Engineer: The target is the bacterial UPF0102 protein FL622_14805, with this sequence: MTEARQSLGRWGEEVAARYLERRGLRVLHRNLRTPVGEIDILAREGKTLVFVEVKTRRSLAFGSPQEAVGPTKQRQILRAAQWHLSGAAPRTTVRFDVVAILAGPGEPVIEHIVNAFGLD

The starting binder is a nanobody, with this sequence: EVQLVESGGGLVQPGGSLRLSCAASGFAVSAAHLAWYRQAPGKGRELVAGILTDGPTYYADSVKGRFTISRDNAKNTLYLQMNSLRPEDTAVYYCAAIVWDSMTGEMFLHWGQGTLVTVSS

This is the structural model for those sequences.
């Protein structure tokens, strides 16, 4: 068995990365580590740096609504983003998205929540 | 127009203290994610401390226990209290803000101009 499916999370991140590229985003980093946490995917859409949290869950039904990223995780992501932005140009635009992957017996169900959080 | 203006830098001896200020205009400091960064000569810029809109603070390991980030919402000002200063703290210190832009629905990263801190005997 290859390593491709050993972790649901790893599979979900690969699915999310391919989805984002199909949607015209340029994936810059995957599993970007900082001293205060990890960014699942860093991508660019035009001039905007997009910090993406990938949530992967098993589902017995397609189309289940995606749950929001909780406040503790939002704070971790925001801290990690600020750590990464140390080299960013002035007036860099930033955005925080969630890509939810619902794994099931067929094709995965993908929900992309643009601007999922940032100031609340 | 968003502006961030740092002040309070200077020359200080090892073991000394300084308080940096960052006066903000064009947004409320209570509504932004705020941070101090620094850039030592010949090095890349690094995060020093941050404070999120809802209040939690965080620090680089190198400054924990010595530096304190805070804000005064009434004065619309961000602060960095630096105690027990060391020569390796010598750098230009920048304040930065991530501010929501209602026109685009996205957030912008804004930088101040920087203030120089020199720790030397």
């Amino acid at each position: 068995m290859t390593e491709a499916r050993q972790s649901l999370g790893r599979w979900g991140e690969e699915v999310a990365a391919r989805y984002l590229e199909r949607r015209g985003l340029r994936v810059l980093h995957r599993n970007l580590r900082t001293p205060v946490g990890e960014i699942d995917i860093l991508a660019r859409e035009g001039k905007t740096l997009v910090f993406v949290e990938v949530k992967t869950r098993r589902s017995l039904a397609f189309g289940s609504p995606q749950e929001a990223v909780g406040p503790t995780k939002q704070r971790q992501i925001l801290r990690a983003a600020q750590w990464h932005l140390s080299g960013a140009a002035p007036r860099t635009t930033v955005r925080f998205d969630v890509v939810a992957i619902l794994a099931g017996p067929g094709e995965p169900v993908i929900e992309h929540i643009v601007n999922a959080f940032g100031l609340d | 127009e968003v502006q961030l203006v740092e002040s309070g830098g200077g020359l200080v001896q090892p073991g000394g203290s300084l308080r940096l200020s960052c006066a903000a205009s064009g947004f409320a400091v209570s509504a932004a994610h705020l941070a101090w960064y620094r850039q030592a000569p010949g090095k890349g810029r690094e995060l020093v401390a941050g404070i999120l809109t809802d209040g939690p603070t965080y620090y680089a390991d190198s400054v924990k226990g010595r530096f304190t980030i805070s804000r005064d919402n009434a004065k619309n000002t961000l602060y960095l209290q630096m105690n027990s200063l060391r020569p390796e703290d010598t750098a230009v210190y920048y304040c930065a803000a991530i501010v929501w832009d209602s026109m685009t629905g996205e957030m912008f990263l804004h930088w101040g101009q920087g203030t120089l801190v020199t720790v030397s005997s």

Where do they meet?

Analyst: The site combines a target helix, from R75 to S86, the following loop and strand, from A88 to F96, and the tail around G118 and L119. The binder's CDR2 and framework lie against the helix, CDR1 reaches between helix and tail, and CDR3 follows the loop and strand. Numbering is sequential along each chain, with no antibody scheme. All structures and outcomes here are computed, and none is confirmed by experiment.

Engineer: What happens with M to E at position 107, in CDR3?

Analyst: That mutant scores far below the starting design. Methionine rests against target V94, F96, G118 and L119, and its backbone hydrogen-bonds to that of V94. With glutamate, the binder cannot be placed reliably. The likely cause is the cost of burying a charge in a hydrophobic patch.

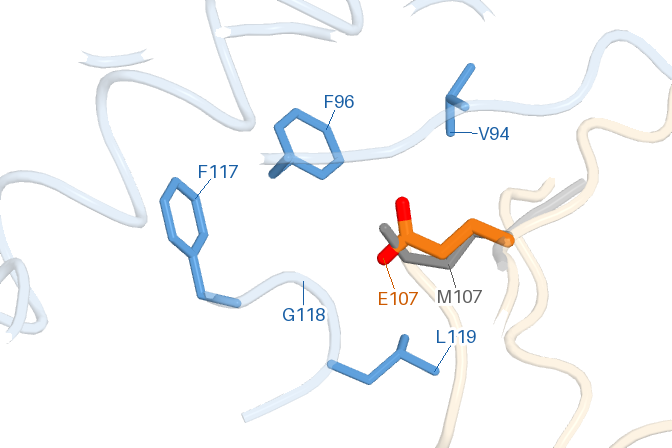
M to E at position 107, overlaid on the earlier pose, with the old side chain gray, the new one orange, and target V94, F96, F117, G118 and L119 blue. The close-ups each come from a single predicted structure, whose polar contacts are dashed; the text counts only contacts that most of the models share.

Engineer: And H to V at position 33, in CDR1?

Analyst: It is predicted to be very harmful. Histidine touches target L78, G118 and L119 and hydrogen-bonds to the G118 backbone, while the mutant has no dependable binding geometry. Valine's side chain cannot form that bond, which suggests a need for a polar group here.

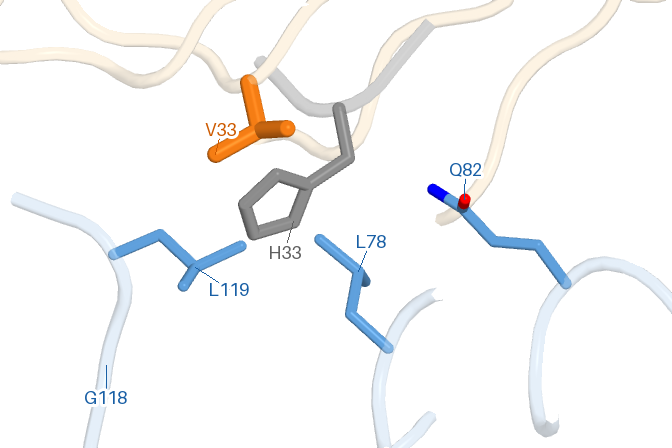
H to V at position 33, with target L78, Q82, G118 and L119.

Engineer: How does L to D at position 52, in CDR2, fare?

Analyst: The replacement is computed to be strongly unfavorable. Leucine lies against target R75, and with aspartate the arrangement of the complex becomes uncertain. An acid might seem a natural partner for arginine, but leucine's nonpolar fit against the helix may matter more.

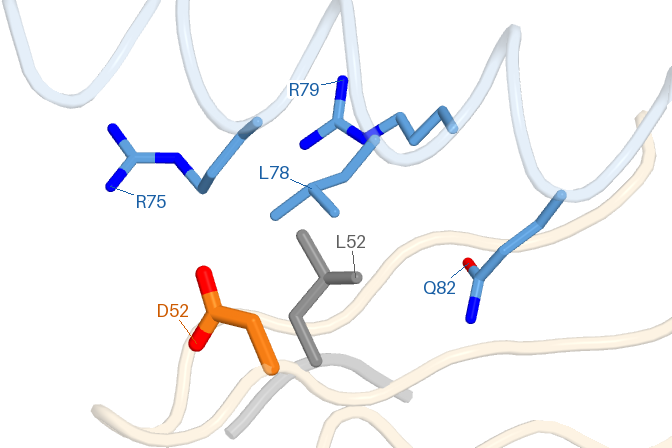
L to D at position 52, with target R75, L78, R79 and Q82.

Engineer: What about L to G at position 109, in CDR3?

Analyst: This scores far below the start, which remains the working design. Leucine nestles against target L85 while its backbone hydrogen-bonds to those of R91 and T92. The mutant yields no trustworthy placement. Glycine removes the side chain and adds flexibility, so it probably undermines both the packing and the backbone pairing.

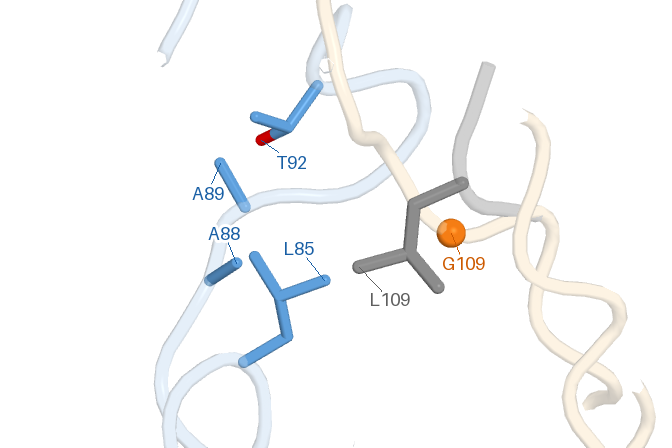
L to G at position 109, overlaid on the earlier pose, with target L85, A88, A89 and T92.

Engineer: What does Y to N at position 58, in CDR2, do?

Analyst: It is predicted to be harmless, with no gain, so tyrosine stays. Tyrosine contacts target R79 and Q82 and hydrogen-bonds to Q82, whereas asparagine keeps only the R79 contact. Binder L47 now reaches target Q82 and binder L52 reaches target L78, which may compensate.

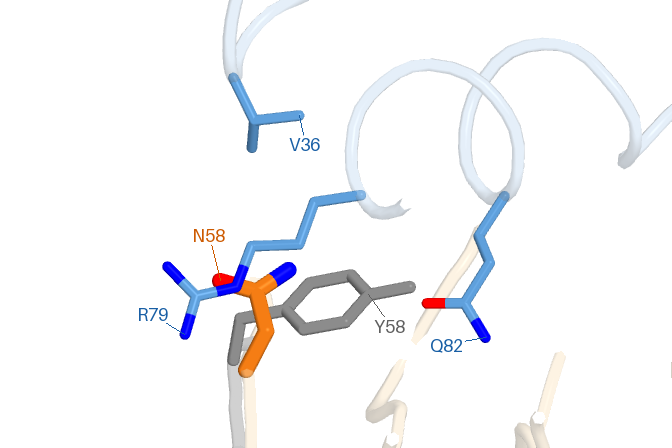
Y to N at position 58, with target V36, R79 and Q82.

Engineer: And W to R at position 100, in CDR3?

Analyst: This mutant scores far above the start and becomes the working design. Tryptophan leans on target L119, whereas arginine forms a salt bridge with target D120. Elsewhere, binder R45 gains a hydrogen bond to the target's S86 backbone, binder L52 meets target L78, and binder G105 loses its backbone bond to target N115. A polar side chain may suit the target's acidic tail end better than a bulky ring, though this comparison cannot credit any particular contact.

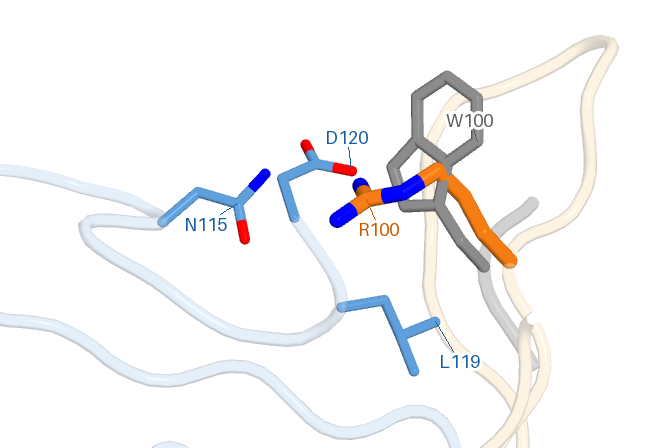
W to R at position 100, with target N115, L119 and D120.

Engineer: How about A to R at position 31, in CDR1?

Analyst: It scores about level with the working design and is not kept. Either side chain only grazes target L119, so the added length and charge seem to find little use.

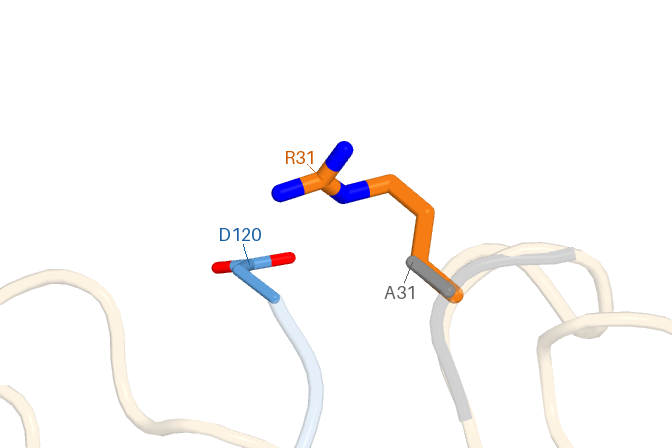
A to R at position 31, with target D120.

Engineer: What comes of R to N at position 100?

Analyst: The replacement is computed to be neutral, and arginine stays. Asparagine gives up the salt bridge with target D120 and settles against L119. The bridge therefore looks dispensable, and the earlier gain may owe more to exchanging tryptophan for a polar residue.

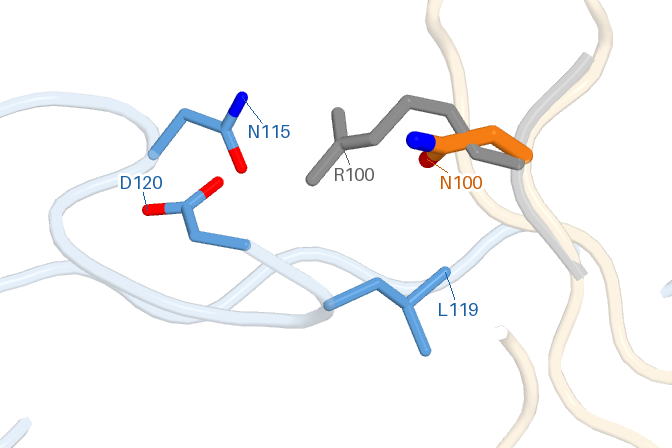
R to N at position 100, with target N115, L119 and D120.

Engineer: And Y to W at position 58?

Analyst: The mutant scores about the same, so it is set aside. Tryptophan preserves tyrosine's contacts with target R79 and Q82, including the hydrogen bond, and extends to V36 and W83. Touching more of the target brings no predicted benefit here.

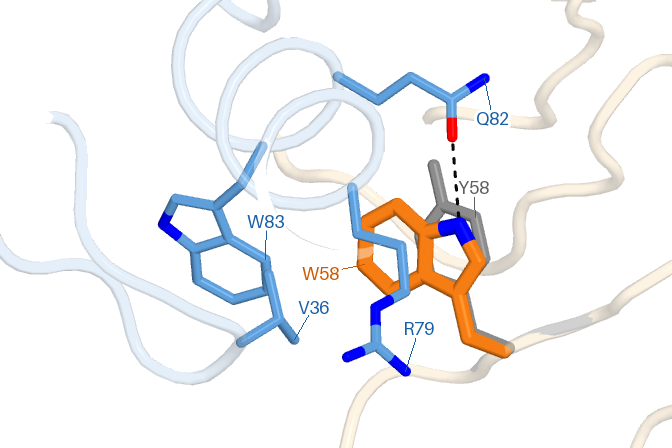
Y to W at position 58, with target V36, R79, Q82 and W83.

Engineer: How does L to Y at position 52 compare?

Analyst: It scores below the working design. Tyrosine keeps leucine's contacts with target R75 and L78 and adds a hydrogen bond to the R75 backbone. Binder H33 now touches and bonds to target Q82, and binder T53 bonds to the target's L119 backbone. However, binder H33 and R45 lose their bonds to the backbones of target G118 and S86, respectively, and binder H110 leaves target R91. The larger ring seems to shift the interface at a net cost.

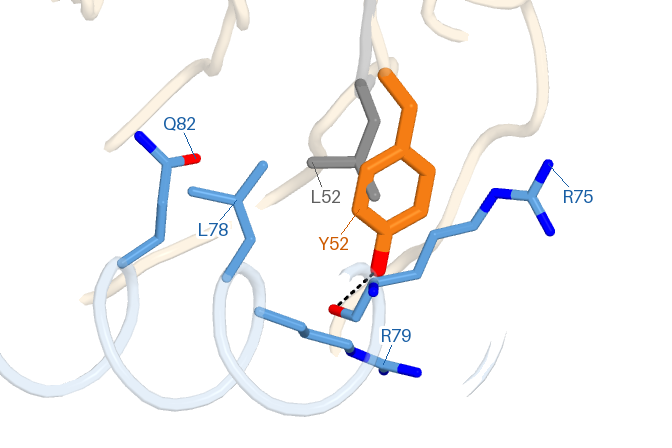
L to Y at position 52, with target R75, L78, R79 and Q82.

Engineer: What about Y to R at position 58?

Analyst: It is predicted to be neither helpful nor harmful, and tyrosine remains. Arginine drops the interactions with target Q82 and lies against V36 and R79, close to the latter's positive charge. Binder H110 also loses touch with target R91. Tolerance of like charges suggests that position 58 is permissive.

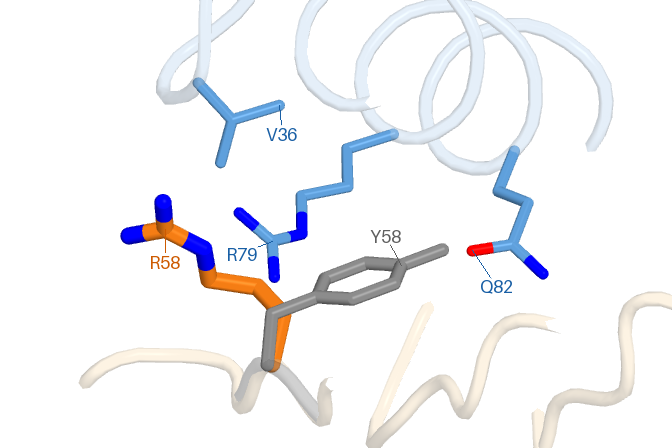
Y to R at position 58, with target V36, R79 and Q82.

Engineer: And A to S at position 31?

Analyst: This is computed to make little difference, so alanine stays. Serine, like alanine, merely brushes target L119. The contact between binder H110 and target R91 disappears again without evident cost.

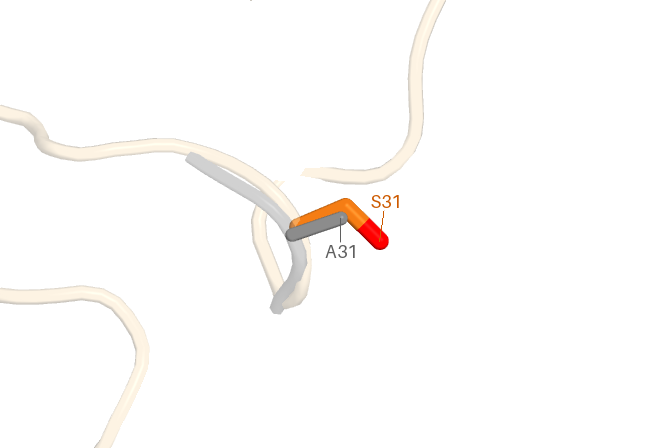
A to S at position 31, with no target residue near enough to be drawn.

Engineer: What happens with D to A at position 54, in CDR2?

Analyst: It is predicted to be harmless, though it is not carried forward. Aspartate forms a salt bridge with target R75, while alanine has no consistent partner, and binder H110 parts from target R91. The bridge may contribute little, as is common when water competes for the charges.

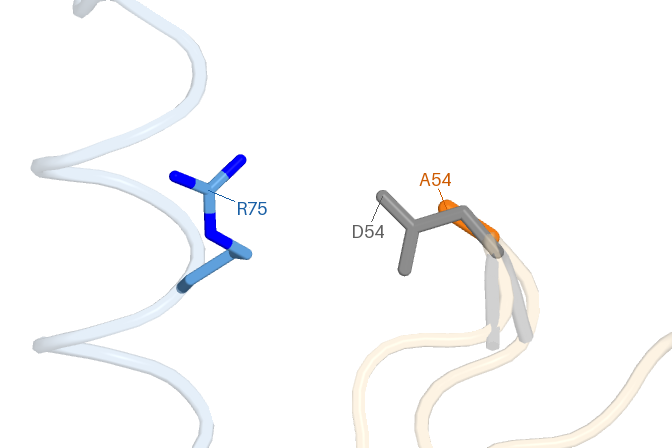
D to A at position 54, with target R75.

Engineer: How does L to D at position 52 fare now that the binder carries R100?

Analyst: It is computed to be unfavorable, so leucine stays. Aspartate still touches target R75 and forms salt bridges with R75 and R79, but loses L78. Binder P56 leaves target R75, and binder H33 and R45 lose their bonds to the target's G118 and S86 backbones. Tyrosine costs those same bonds, suggesting that leucine helps seat the surrounding interface.

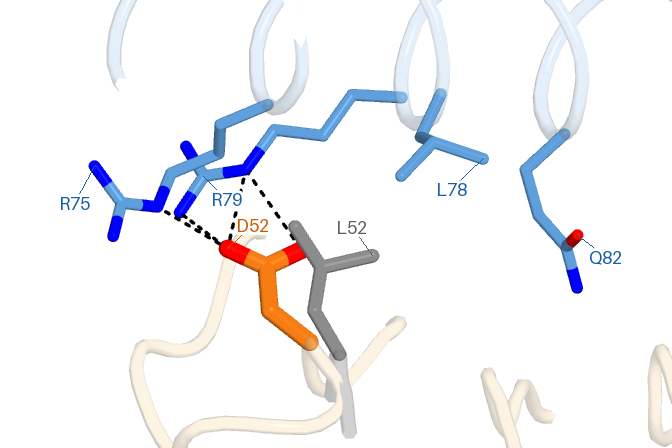
L to D at position 52, with target R75, L78, R79 and Q82.

Engineer: What does F to I at position 108, in CDR3, do?

Analyst: The replacement is predicted to be helpful and joins the working design. Phenylalanine contacts target R91 and T93, while isoleucine touches only R91, so the contacts do not explain the gain. One possibility is that a beta-branched residue favors an extended backbone, helping its neighbors pair with the target's loop and strand.

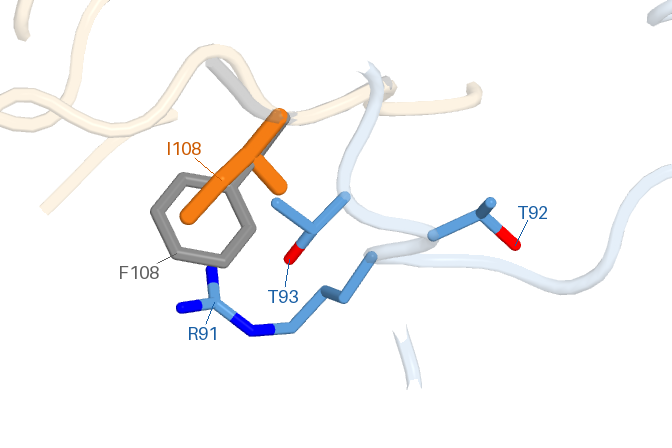
F to I at position 108, with target R91, T92 and T93.

Engineer: And H to N at position 33?

Analyst: It scores on a par with the working design, which keeps histidine. Asparagine loses target L78 but retains the L119 contact and the hydrogen bond to the G118 backbone. Binder T53 and I98 gain contacts with target L119 and V94, respectively. The shared hydrogen bond may explain why asparagine is tolerated and valine is not, although those mutants have different backgrounds.

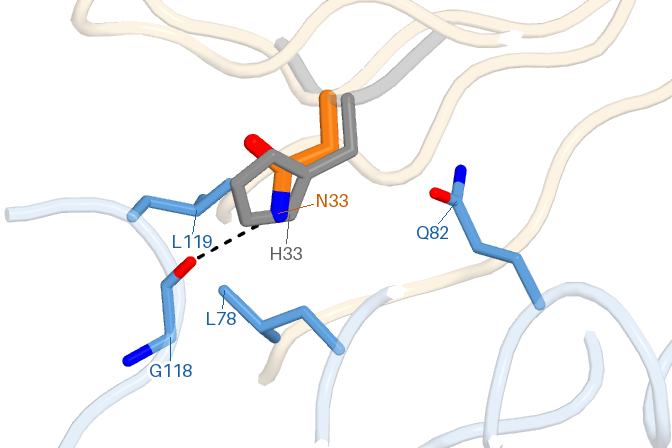
H to N at position 33, with target L78, Q82, G118 and L119.

Engineer: Which design comes out best overall?

Analyst: The one combining W to R at position 100 with F to I at position 108. It scores far above the start, and its interface is predicted with confidence, although the salt bridge from binder R100 to target D120 is not among its steady contacts. Its sequence is: EVQLVESGGGLVQPGGSLRLSCAASGFAVSAAHLAWYRQAPGKGRELVAGILTDGPTYYADSVKGRFTISRDNAKNTLYLQMNSLRPEDTAVYYCAAIVRDSMTGEMILHWGQGTLVTVSS

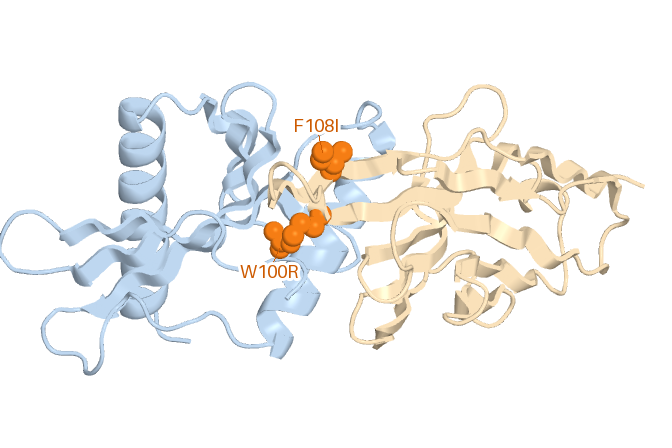
The whole final complex, with the target pale blue, the binder pale orange, and the side chains that differ from the start as orange spheres.

Engineer: So what does this target want from a binder?

Analyst: The predictions favor a CDR3 that pairs its backbone with target R91, T92 and V94, with hydrophobic side chains at binder positions 107 and 109: methionine against target V94, F96 and L119, and leucine against target L85. Between them, isoleucine is preferred to phenylalanine. They also favor histidine or asparagine at binder position 33 to bond with the target's G118 backbone, leucine at 52 against the helix, and a polar residue such as arginine or asparagine at 100. Binder framework residues Y37, R45, L47 and W111 line the helix too, but no mutant tests them.

Binder positions 31, 54 and 58 tolerate the replacements tried. The predictions disfavor glutamate at 107, glycine at 109, valine at 33, tryptophan at 100, and aspartate or tyrosine at 52, even where those last two add salt bridges or hydrogen bonds.